Scientist: The target is dynein light chain: MAASRKAIHYYPLIRHADLCEETKHECVEIIVASCEKFPSNHEAAAKQIKETLDKRCGPSWHCVVGETFALEISYETKNIIYMFLNSNLGVCAWKCS

The starting antibody Fv, numbered sequentially along each chain, is: VH: QVQLVQSGAEVKKPGSSVKVSCKASGYKFKDSIIHWVRQAPGQGLEWMGEIILMFRSPDYNQRFKGRVTITADESTSTAYMELSSLRSEDTAVYYCARQQLPTPIGFDIWGQGTLVTVSS VL: DIVMTQTPLSLSVTPGQPASISCRSSQSPEETGYMLILHWYLQKPGQSPQLLIYEESKRFSGVPDRFSGSGSGTDFTLKISRVEAEDVGVYYCMQESEGSYTFGQGTKLEIK

Computed backbone of the complex, before any changes:
């Protein structure tokens, strides 16, 4: 018996996405799924996001998950996304090699 | 006090480019997004693009992609919008506007606007 | 592409009477899979736009409490409980979703 998935009233909010459309959709799906799987463990969510992105989109991805953070990073152009879940959980993922 | 001050009005010929500046003061420039919005005479508002200062990365309305370039100079707290290959229908008032991070508050501070007139 | 449709496009109101402006999006979060956030702006004659309402219903600092916003999904409303002469101008809704921003066509409010 498959459990019914409850309607979740929280949708992702893209703040910034410098990605081709195909990679953007991959990133959003991976980020949402990982954060839903680990709602209380942001480190576990970040680890799964990075590992899944490395497999599907090539290394080397990095990821931060948290309600507040500041960043100073170098990244490959066309390889960054910054989004929010539930209005307050920020996720930034980027590729740097 | 928080404000955005734009460069003065310009008259341009078709085929040329215009670069409008937007100087921020009274707040931490890097903690914001600077948006560009234009308004043709008697018309509504049209979003052109943004630059998110935390990543120094612009994003454009696809309608303008290829003609618009948005940049910023953090040392002077100034954003720029350059529109190339000007046509008469690009005659408009061009605004810059601030959006703060991380909350989804709208554009809370607007520049005074810059009239760009494109005529032969 | 999300289209924001405002109604009415023009509105004449006797001072002291209520006014209501609607804004409708062409797509919902259920259809796009992304959050849609709606804001309201007023552009008084000869001025830059100013923020009135953010996140559908939150009044921006300094905005009188006669202004209120409501709605969710695809249908949003700005109400003015008692119109004053200083409320004259063009009202715009603006959505943000998927890192893009779209204004409605505007609603011109005049005093009768």
């Amino acid at each position: 018996m498959a459990a019914s998935r409850k309607a979740i009233h929280y949708y992702p909010l893209i703040r910034h996405a410098d990605l081709c459309e195909e990679t953007k959709h991959e990133c959003v799906e991976i980020i949402v799924a990982s954060c839903e799987k680990f709602p209380s463990n942001h480190e576990a969510a970040a680890k799964q996001i990075k590992e899944t992105l490395d497999k599907r989109c090539g290394p080397s991805w990095h990821c931060v998950v948290g309600e507040t953070f500041a960043l100073e990073i170098s990244y490959e152009t066309k390889n960054i996304i910054y989004m929010f879940l539930n209005s307050n959980l920020g996720v930034c993922a980027w590729k740097c090699s | 006090q928080v404000q955005l001050v734009q460069s003065g009005a310009e008259v341009k010929k078709p085929g040329s480019s215009v670069k409008v500046s937007c100087k921020a003061s009274g707040y931490k420039f890097k903690d914001s997004i600077i948006h560009w919005v234009r308004q043709a005479p008697g018309q509504g508002l049209e979003w052109m693009g943004e630059i998110i200062l935390m990543f120094r990365s612009p994003d454009y309305n696809q309608r303008f992609k290829g003609r618009v370039t948005i940049t910023a100079d953090e040392s002077t707290s100034t954003a720029y919008m350059e529109l190339s290959s000007l046509r008469s229908e690009d005659t408009a008032v061009y605004y810059c506007a601030r959006q703060q991070l991380p909350t989804p508050i709208g554009f809370d501070i607007w520049g005074q606007g810059t009239l760009v007139t494109v005529s032969s | 592409d999300i289209v924001m449709t405002q109604t009415p496009l023009s509105l004449s109101v006797t001072p002291g009477q209520p006014a209501s402006i609607s804004c409708r999006s062409s797509q919902s979060p259920e259809e796009t899979g992304y959050m849609l956030i709606l804001h309201w702006y007023l552009q008084k004659p000869g001025q830059s736009p100013q923020l009135l309402i953010y996140e559908e219903s939150k009044r921006f600092s300094g905005v009188p409490d006669r202004f209120s916003g409501s709605g969710s999904g695809t249908d949003f409303t700005l109400k003015i409980s008692r119109v004053e002469a200083e409320d004259v101008g063009v009202y715009y809704c603006m959505q943000e979703s998927e890192g893009s921003y779209t204004f409605g066509q505007g609603t011109k409010l005049e005093i009768k």

Colleague: All structures and binding outcomes here are computed predictions, not measurements.

Scientist: Heavy Pro102 touches target Phe84, light Met35 touches Tyr11, Pro12 and Leu13, and light Ile37 touches Leu13. Does the binder attach better after heavy P102H and light M35L/I37Q?

Colleague: Yes, it is predicted to, and this design becomes the incumbent. Heavy His102 hydrogen-bonds to target Tyr82 and the Phe69 backbone, while both light positions keep their partners. The new bonds may explain the gain, though no replacement is isolated.

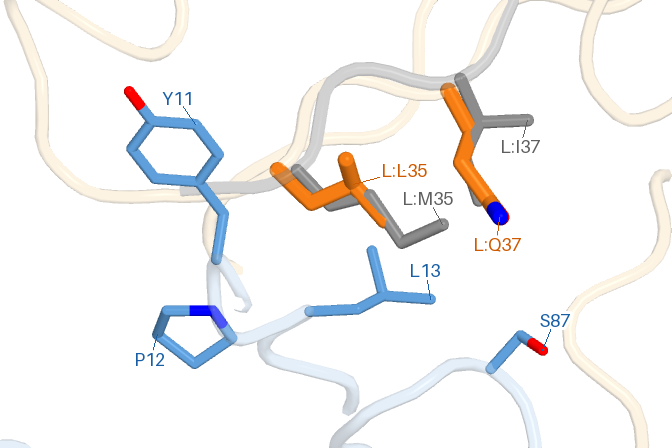
Light M35L/I37Q beside target Tyr11, Pro12 and Leu13, with old side chains gray, new ones orange and target residues blue. Each close-up shows one of several predicted models, with close polar atoms joined by dashes; only those that persist from model to model count as bonds in the text.

Scientist: Target Arg15 makes a backbone hydrogen bond with heavy Thr103 and a salt bridge with light Glu96. Is heavy T103G with light E96Q affinity-enhancing or affinity-reducing?

Colleague: Expected to be strongly reducing. No reliable binding arrangement emerges. Removing the charge and loosening the loop may together release target Arg15.

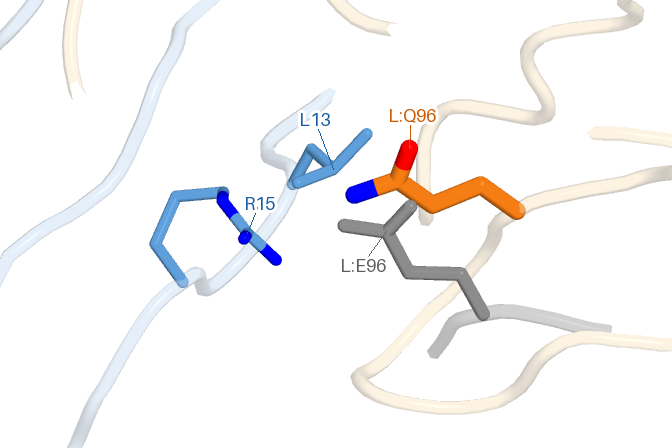
Light E96Q beside target Leu13 and Arg15.

Scientist: Heavy Ser57 hydrogen-bonds to target His16 and Tyr75; light Glu55 grazes Ser87. Should I prioritize heavy S57Y with light E55Y?

Colleague: No, predicted binding falls. Heavy Tyr57 rests against target His16 and Asp18 without serine's hydrogen bonds, probably a poor trade. Light Tyr55 stays peripheral.

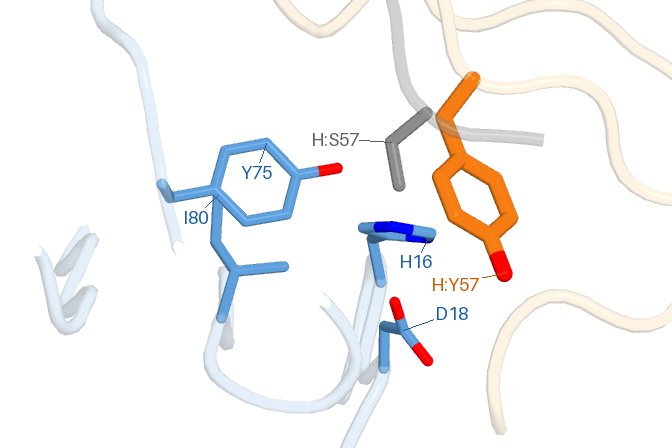
Heavy S57Y beside target His16, Asp18 and Tyr75.

Scientist: Heavy Lys30 pairs with target Glu72, and heavy Pro104 contacts Phe84 and Ser87. Would heavy K30R/P104L help or hurt?

Colleague: It helps in the prediction and becomes the incumbent. Arginine keeps the salt bridge, although heavy Arg56 loses its own. Leucine spans target Leu13 and Phe84, plausibly covering that hydrophobic patch better.

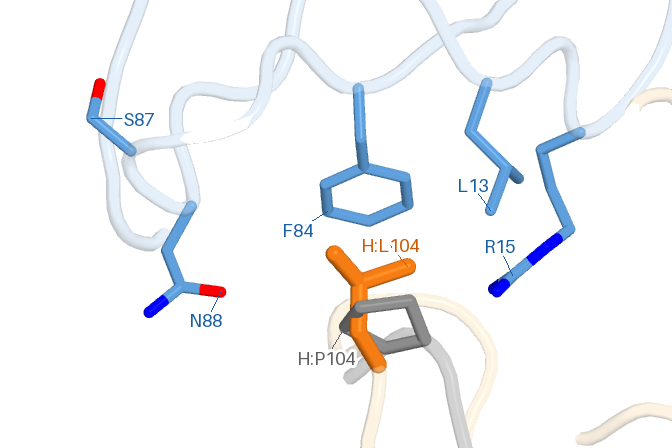
Heavy P104L beside target Leu13, Phe84 and Ser87.

Scientist: Light Gly33 skims target Tyr11 and Pro12, while light Tyr34 lies against Pro12 and Ile14. What is the net effect of light G33M/Y34F?

Colleague: A net loss in modelled binding. Methionine reaches target Tyr11 and phenylalanine keeps tyrosine's partners, so the contacts don't explain it.

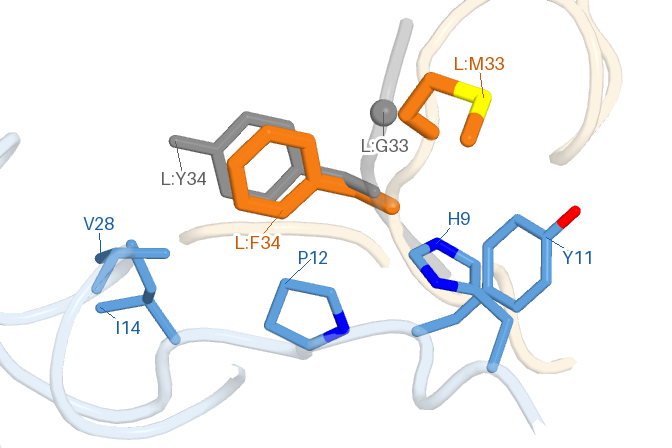
Light G33M/Y34F beside target Tyr11, Pro12 and Ile14.

Scientist: Light Pro29 sits against target Tyr11, and light Gly99 brushes Ile14. Is binding worse or better with light P29F/G99L?

Colleague: Far worse, as computed. Phenylalanine still meets target Tyr11, while leucine only skims Ile14, Arg15, His16 and Lys24. These loops may accommodate large hydrophobic groups poorly.

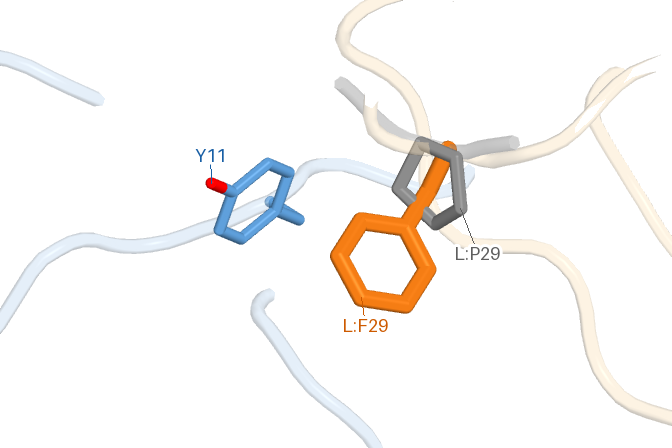
Light P29F beside target Tyr11.

Scientist: Heavy His102 bonds to target Phe69 and Tyr82; light Gly33 hardly reaches the target. Does heavy H102Y with light G33Y attach better?

Colleague: No, it is predicted to attach much less well. Heavy Tyr102 trades both hydrogen bonds for one to the target Leu71 backbone, and light Pro29 loses target Tyr11. Tyrosine may be too long for histidine's site, though the light replacement could contribute.

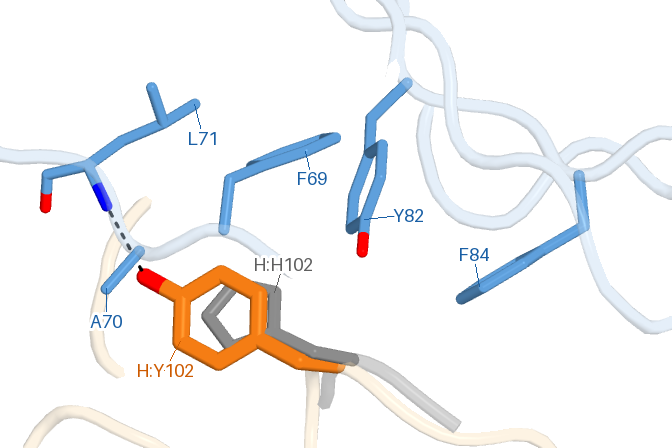
Heavy H102Y beside target Phe69, Leu71 and Tyr82.

Scientist: Heavy Arg30 pairs with target Glu72, light Tyr34 covers Pro12 and Ile14, and light Glu55 has no lasting partner. Would heavy R30K with light Y34V/E55T enhance or reduce affinity?

Colleague: It is expected to reduce it sharply. The salt bridge survives and threonine stays unengaged, but valine merely grazes target Tyr11 and Pro12. The cause can't be assigned to one replacement.

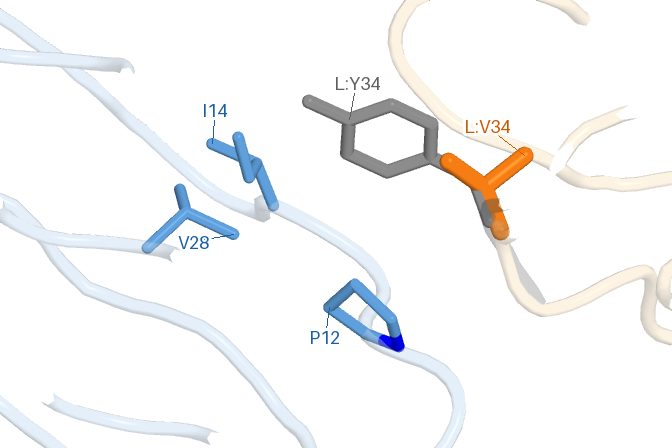
Light Y34V beside target Pro12, Ile14 and Val28.

Scientist: Heavy Thr103 bonds to target Arg15, heavy Leu104 contacts Leu13 and Phe84, and light Pro29 meets Tyr11. Does heavy T103Y/L104Y with light P29V deserve priority?

Colleague: No, computed binding falls steeply. Those contacts persist, and heavy Tyr104 adds target Arg15 and Ser87, but heavy Leu101 stops packing against Arg15. Adjacent tyrosines may crowd the loop.

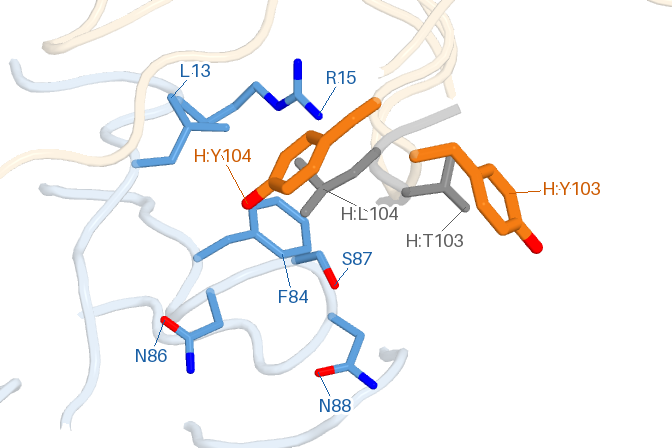
Heavy T103Y/L104Y beside target Leu13, Arg15 and Phe84.

Scientist: Heavy His102 bonds to target Phe69 and Tyr82, while light Pro29 and Leu35 share target Tyr11. Would heavy H102P with light P29S/L35M help or hurt?

Colleague: It hurts greatly in the prediction. Both light positions keep their partners, but heavy Pro102 lies against target Glu67, Thr68 and Phe84 without histidine's bonds. Heavy Leu101 and Thr103 also lose their backbone bonds to target Arg15, suggesting a shifted loop.

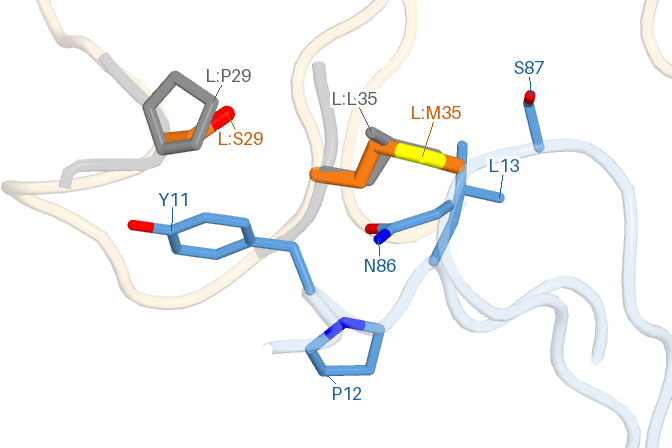
Light P29S/L35M beside target Tyr11, Pro12 and Leu13.

Scientist: Heavy Met54 touches target Leu71, light Tyr34 covers Pro12 and Ile14, and light Lys58 has no stable contact. What is the net effect of heavy M54F with light Y34N/K58S?

Colleague: Essentially none is predicted, so the incumbent stays. Phenylalanine meets target Glu72, while asparagine only brushes Tyr11 and Pro12. Either the tyrosine's packing is dispensable or the other replacements compensate.

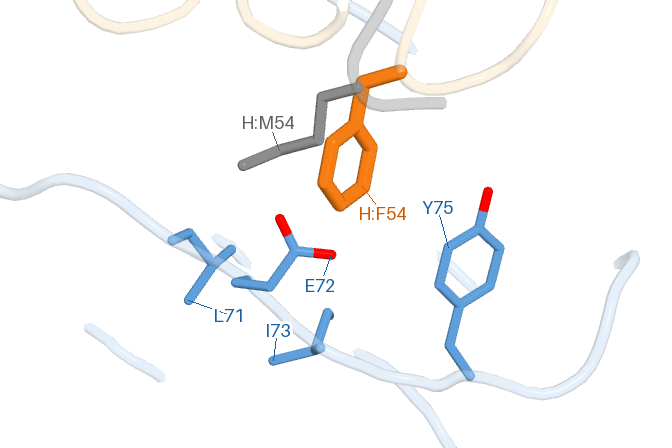
Heavy M54F beside target Leu71 and Glu72.

Scientist: Heavy Arg30 pairs with target Glu72, heavy Ile52 touches His16, and heavy His102 bonds to Phe69 and Tyr82. Is binding worse or better with heavy R30K/I52V/H102I?

Colleague: Worse, as modelled. Lysine and valine retain those partners, but isoleucine makes only glancing contact. Its side chain cannot hydrogen-bond, a likely cost. Light Glu98 also loses its salt bridge to target Lys24.

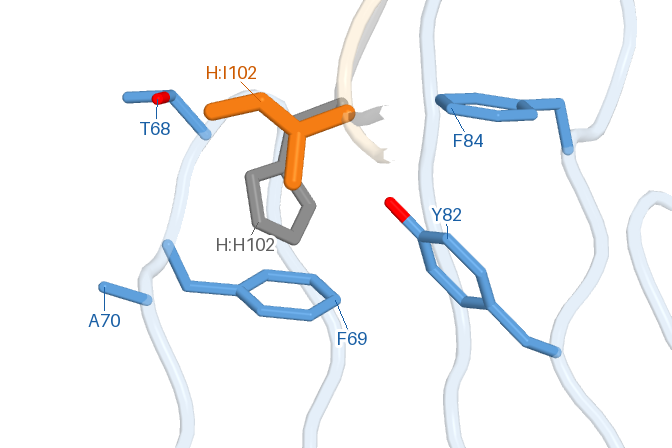
Heavy H102I beside target Phe69, Tyr82 and Phe84.

Scientist: Heavy Thr103 bonds to target Arg15, light Gly33 skims Tyr11, and light Tyr34 covers Pro12 and Ile14. Does attachment improve after heavy T103S with light G33E/Y34L?

Colleague: No, predicted attachment is far weaker. Serine keeps the backbone bond, glutamate hardly engages, and leucine misses target Ile14. Heavy His102 also stops packing against target Ala70 and Tyr82, so several small disturbances may add up.

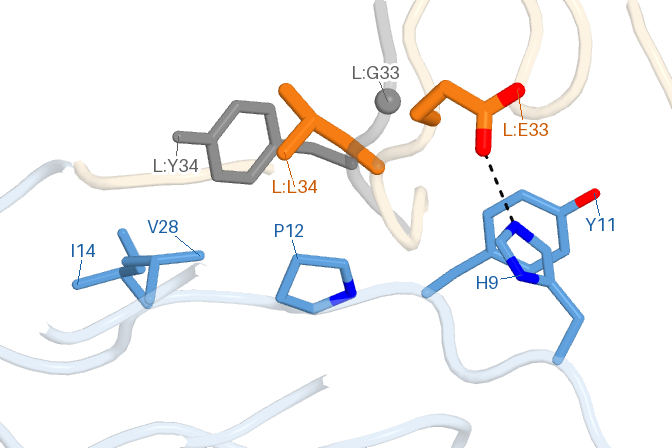
Light G33E/Y34L beside target Tyr11, Pro12 and Ile14.

Scientist: Heavy Pro58 lacks a regular partner, light Pro29 meets target Tyr11, and light Gly99 brushes Ile14. Is heavy P58A with light P29T/G99N affinity-enhancing or affinity-reducing?

Colleague: Expected to be enhancing, and it becomes the incumbent. Alanine stays unengaged, threonine keeps target Tyr11, and asparagine grazes Ile14 and Arg15. Light Tyr34 gains target Val28, but these modest changes don't clearly explain the improvement.

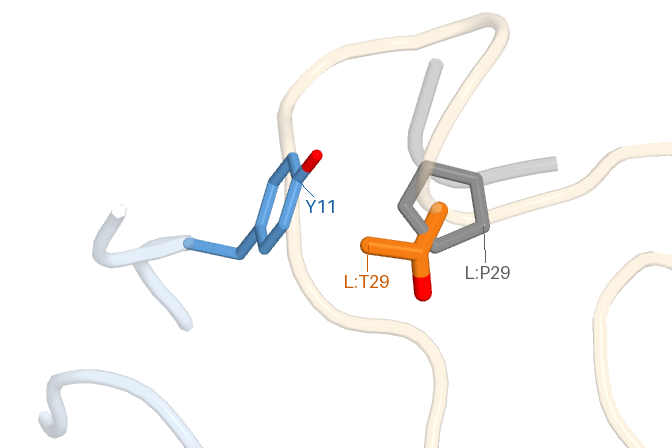
Light P29T beside target Tyr11.

Scientist: Heavy Lys28 has no persistent contact, heavy Gln99 grazes target Arg15, and light Gln37 hydrogen-bonds to Ser87. Should I prioritize heavy K28T/Q99E with light Q37L?

Colleague: No particular reason; predicted binding is about unchanged. Heavy Glu99 forms a salt bridge with target Arg15, while light Leu37 gives up the hydrogen bond. The effects may cancel.

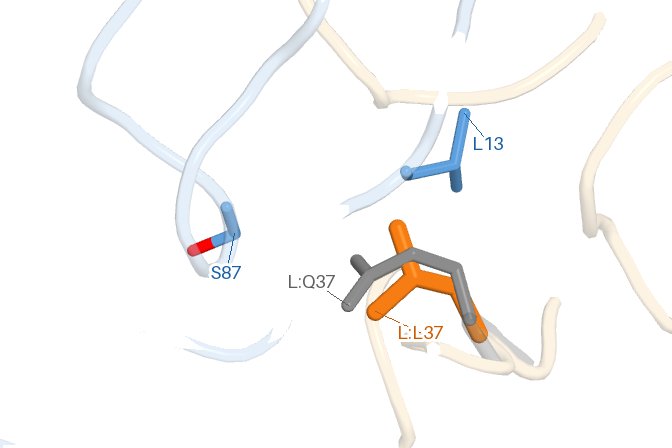
Light Q37L beside target Leu13 and Ser87.

Scientist: From those same glutamine contacts, would heavy Q99E with light Q37L/E56D help or hurt? Light Glu56 has no settled partner.

Colleague: Neither, really, in the prediction. The same exchange of hydrogen bond for salt bridge appears, perhaps balancing again, and aspartate finds no partner either.

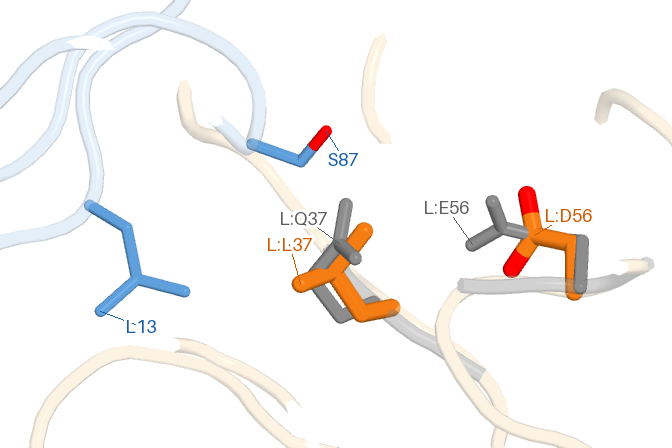
Light Q37L/E56D with target Leu13 and Ser87.

Scientist: Which design is best overall?

Colleague: The incumbent, carrying heavy K30R/P58A/P102H/P104L and light P29T/M35L/I37Q/G99N. Its interface is confidently modelled, and it is predicted to bind far better than the start: VH: QVQLVQSGAEVKKPGSSVKVSCKASGYKFRDSIIHWVRQAPGQGLEWMGEIILMFRSADYNQRFKGRVTITADESTSTAYMELSSLRSEDTAVYYCARQQLHTLIGFDIWGQGTLVTVSS VL: DIVMTQTPLSLSVTPGQPASISCRSSQSTEETGYLLQLHWYLQKPGQSPQLLIYEESKRFSGVPDRFSGSGSGTDFTLKISRVEAEDVGVYYCMQESENSYTFGQGTKLEIK

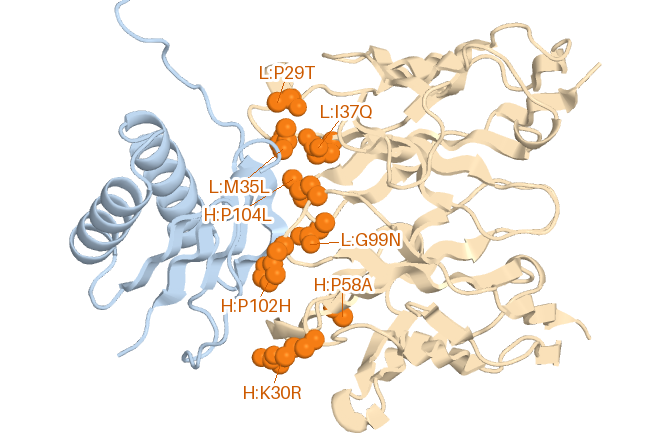
The final complex, with the target pale blue, the binder pale orange and side chains differing from the start as orange spheres.

Scientist: What does this target want from a binder?

Colleague: The predictions favor holding target Arg15 through backbone bonds from heavy Leu101 and Thr103, plus an acid at light 96. They favor histidine at heavy 102 for bonding to target Tyr82, and a positive charge at heavy 30 facing target Glu72.

Hydrophobic packing surrounds these polar contacts: heavy Phe55 on target Ile80 and Tyr82, heavy Leu104 on target Leu13 and Phe84, and light Leu35 on target Tyr11 and Leu13, with a backbone bond to Pro12. Modest polar side chains appear to suit light 29 and 99.

The predictions discourage large hydrophobic groups at those two positions, tyrosine at heavy 57 or 102 through 104, and replacing light Gly33. Because the replacements come in groups, each preference remains an inference.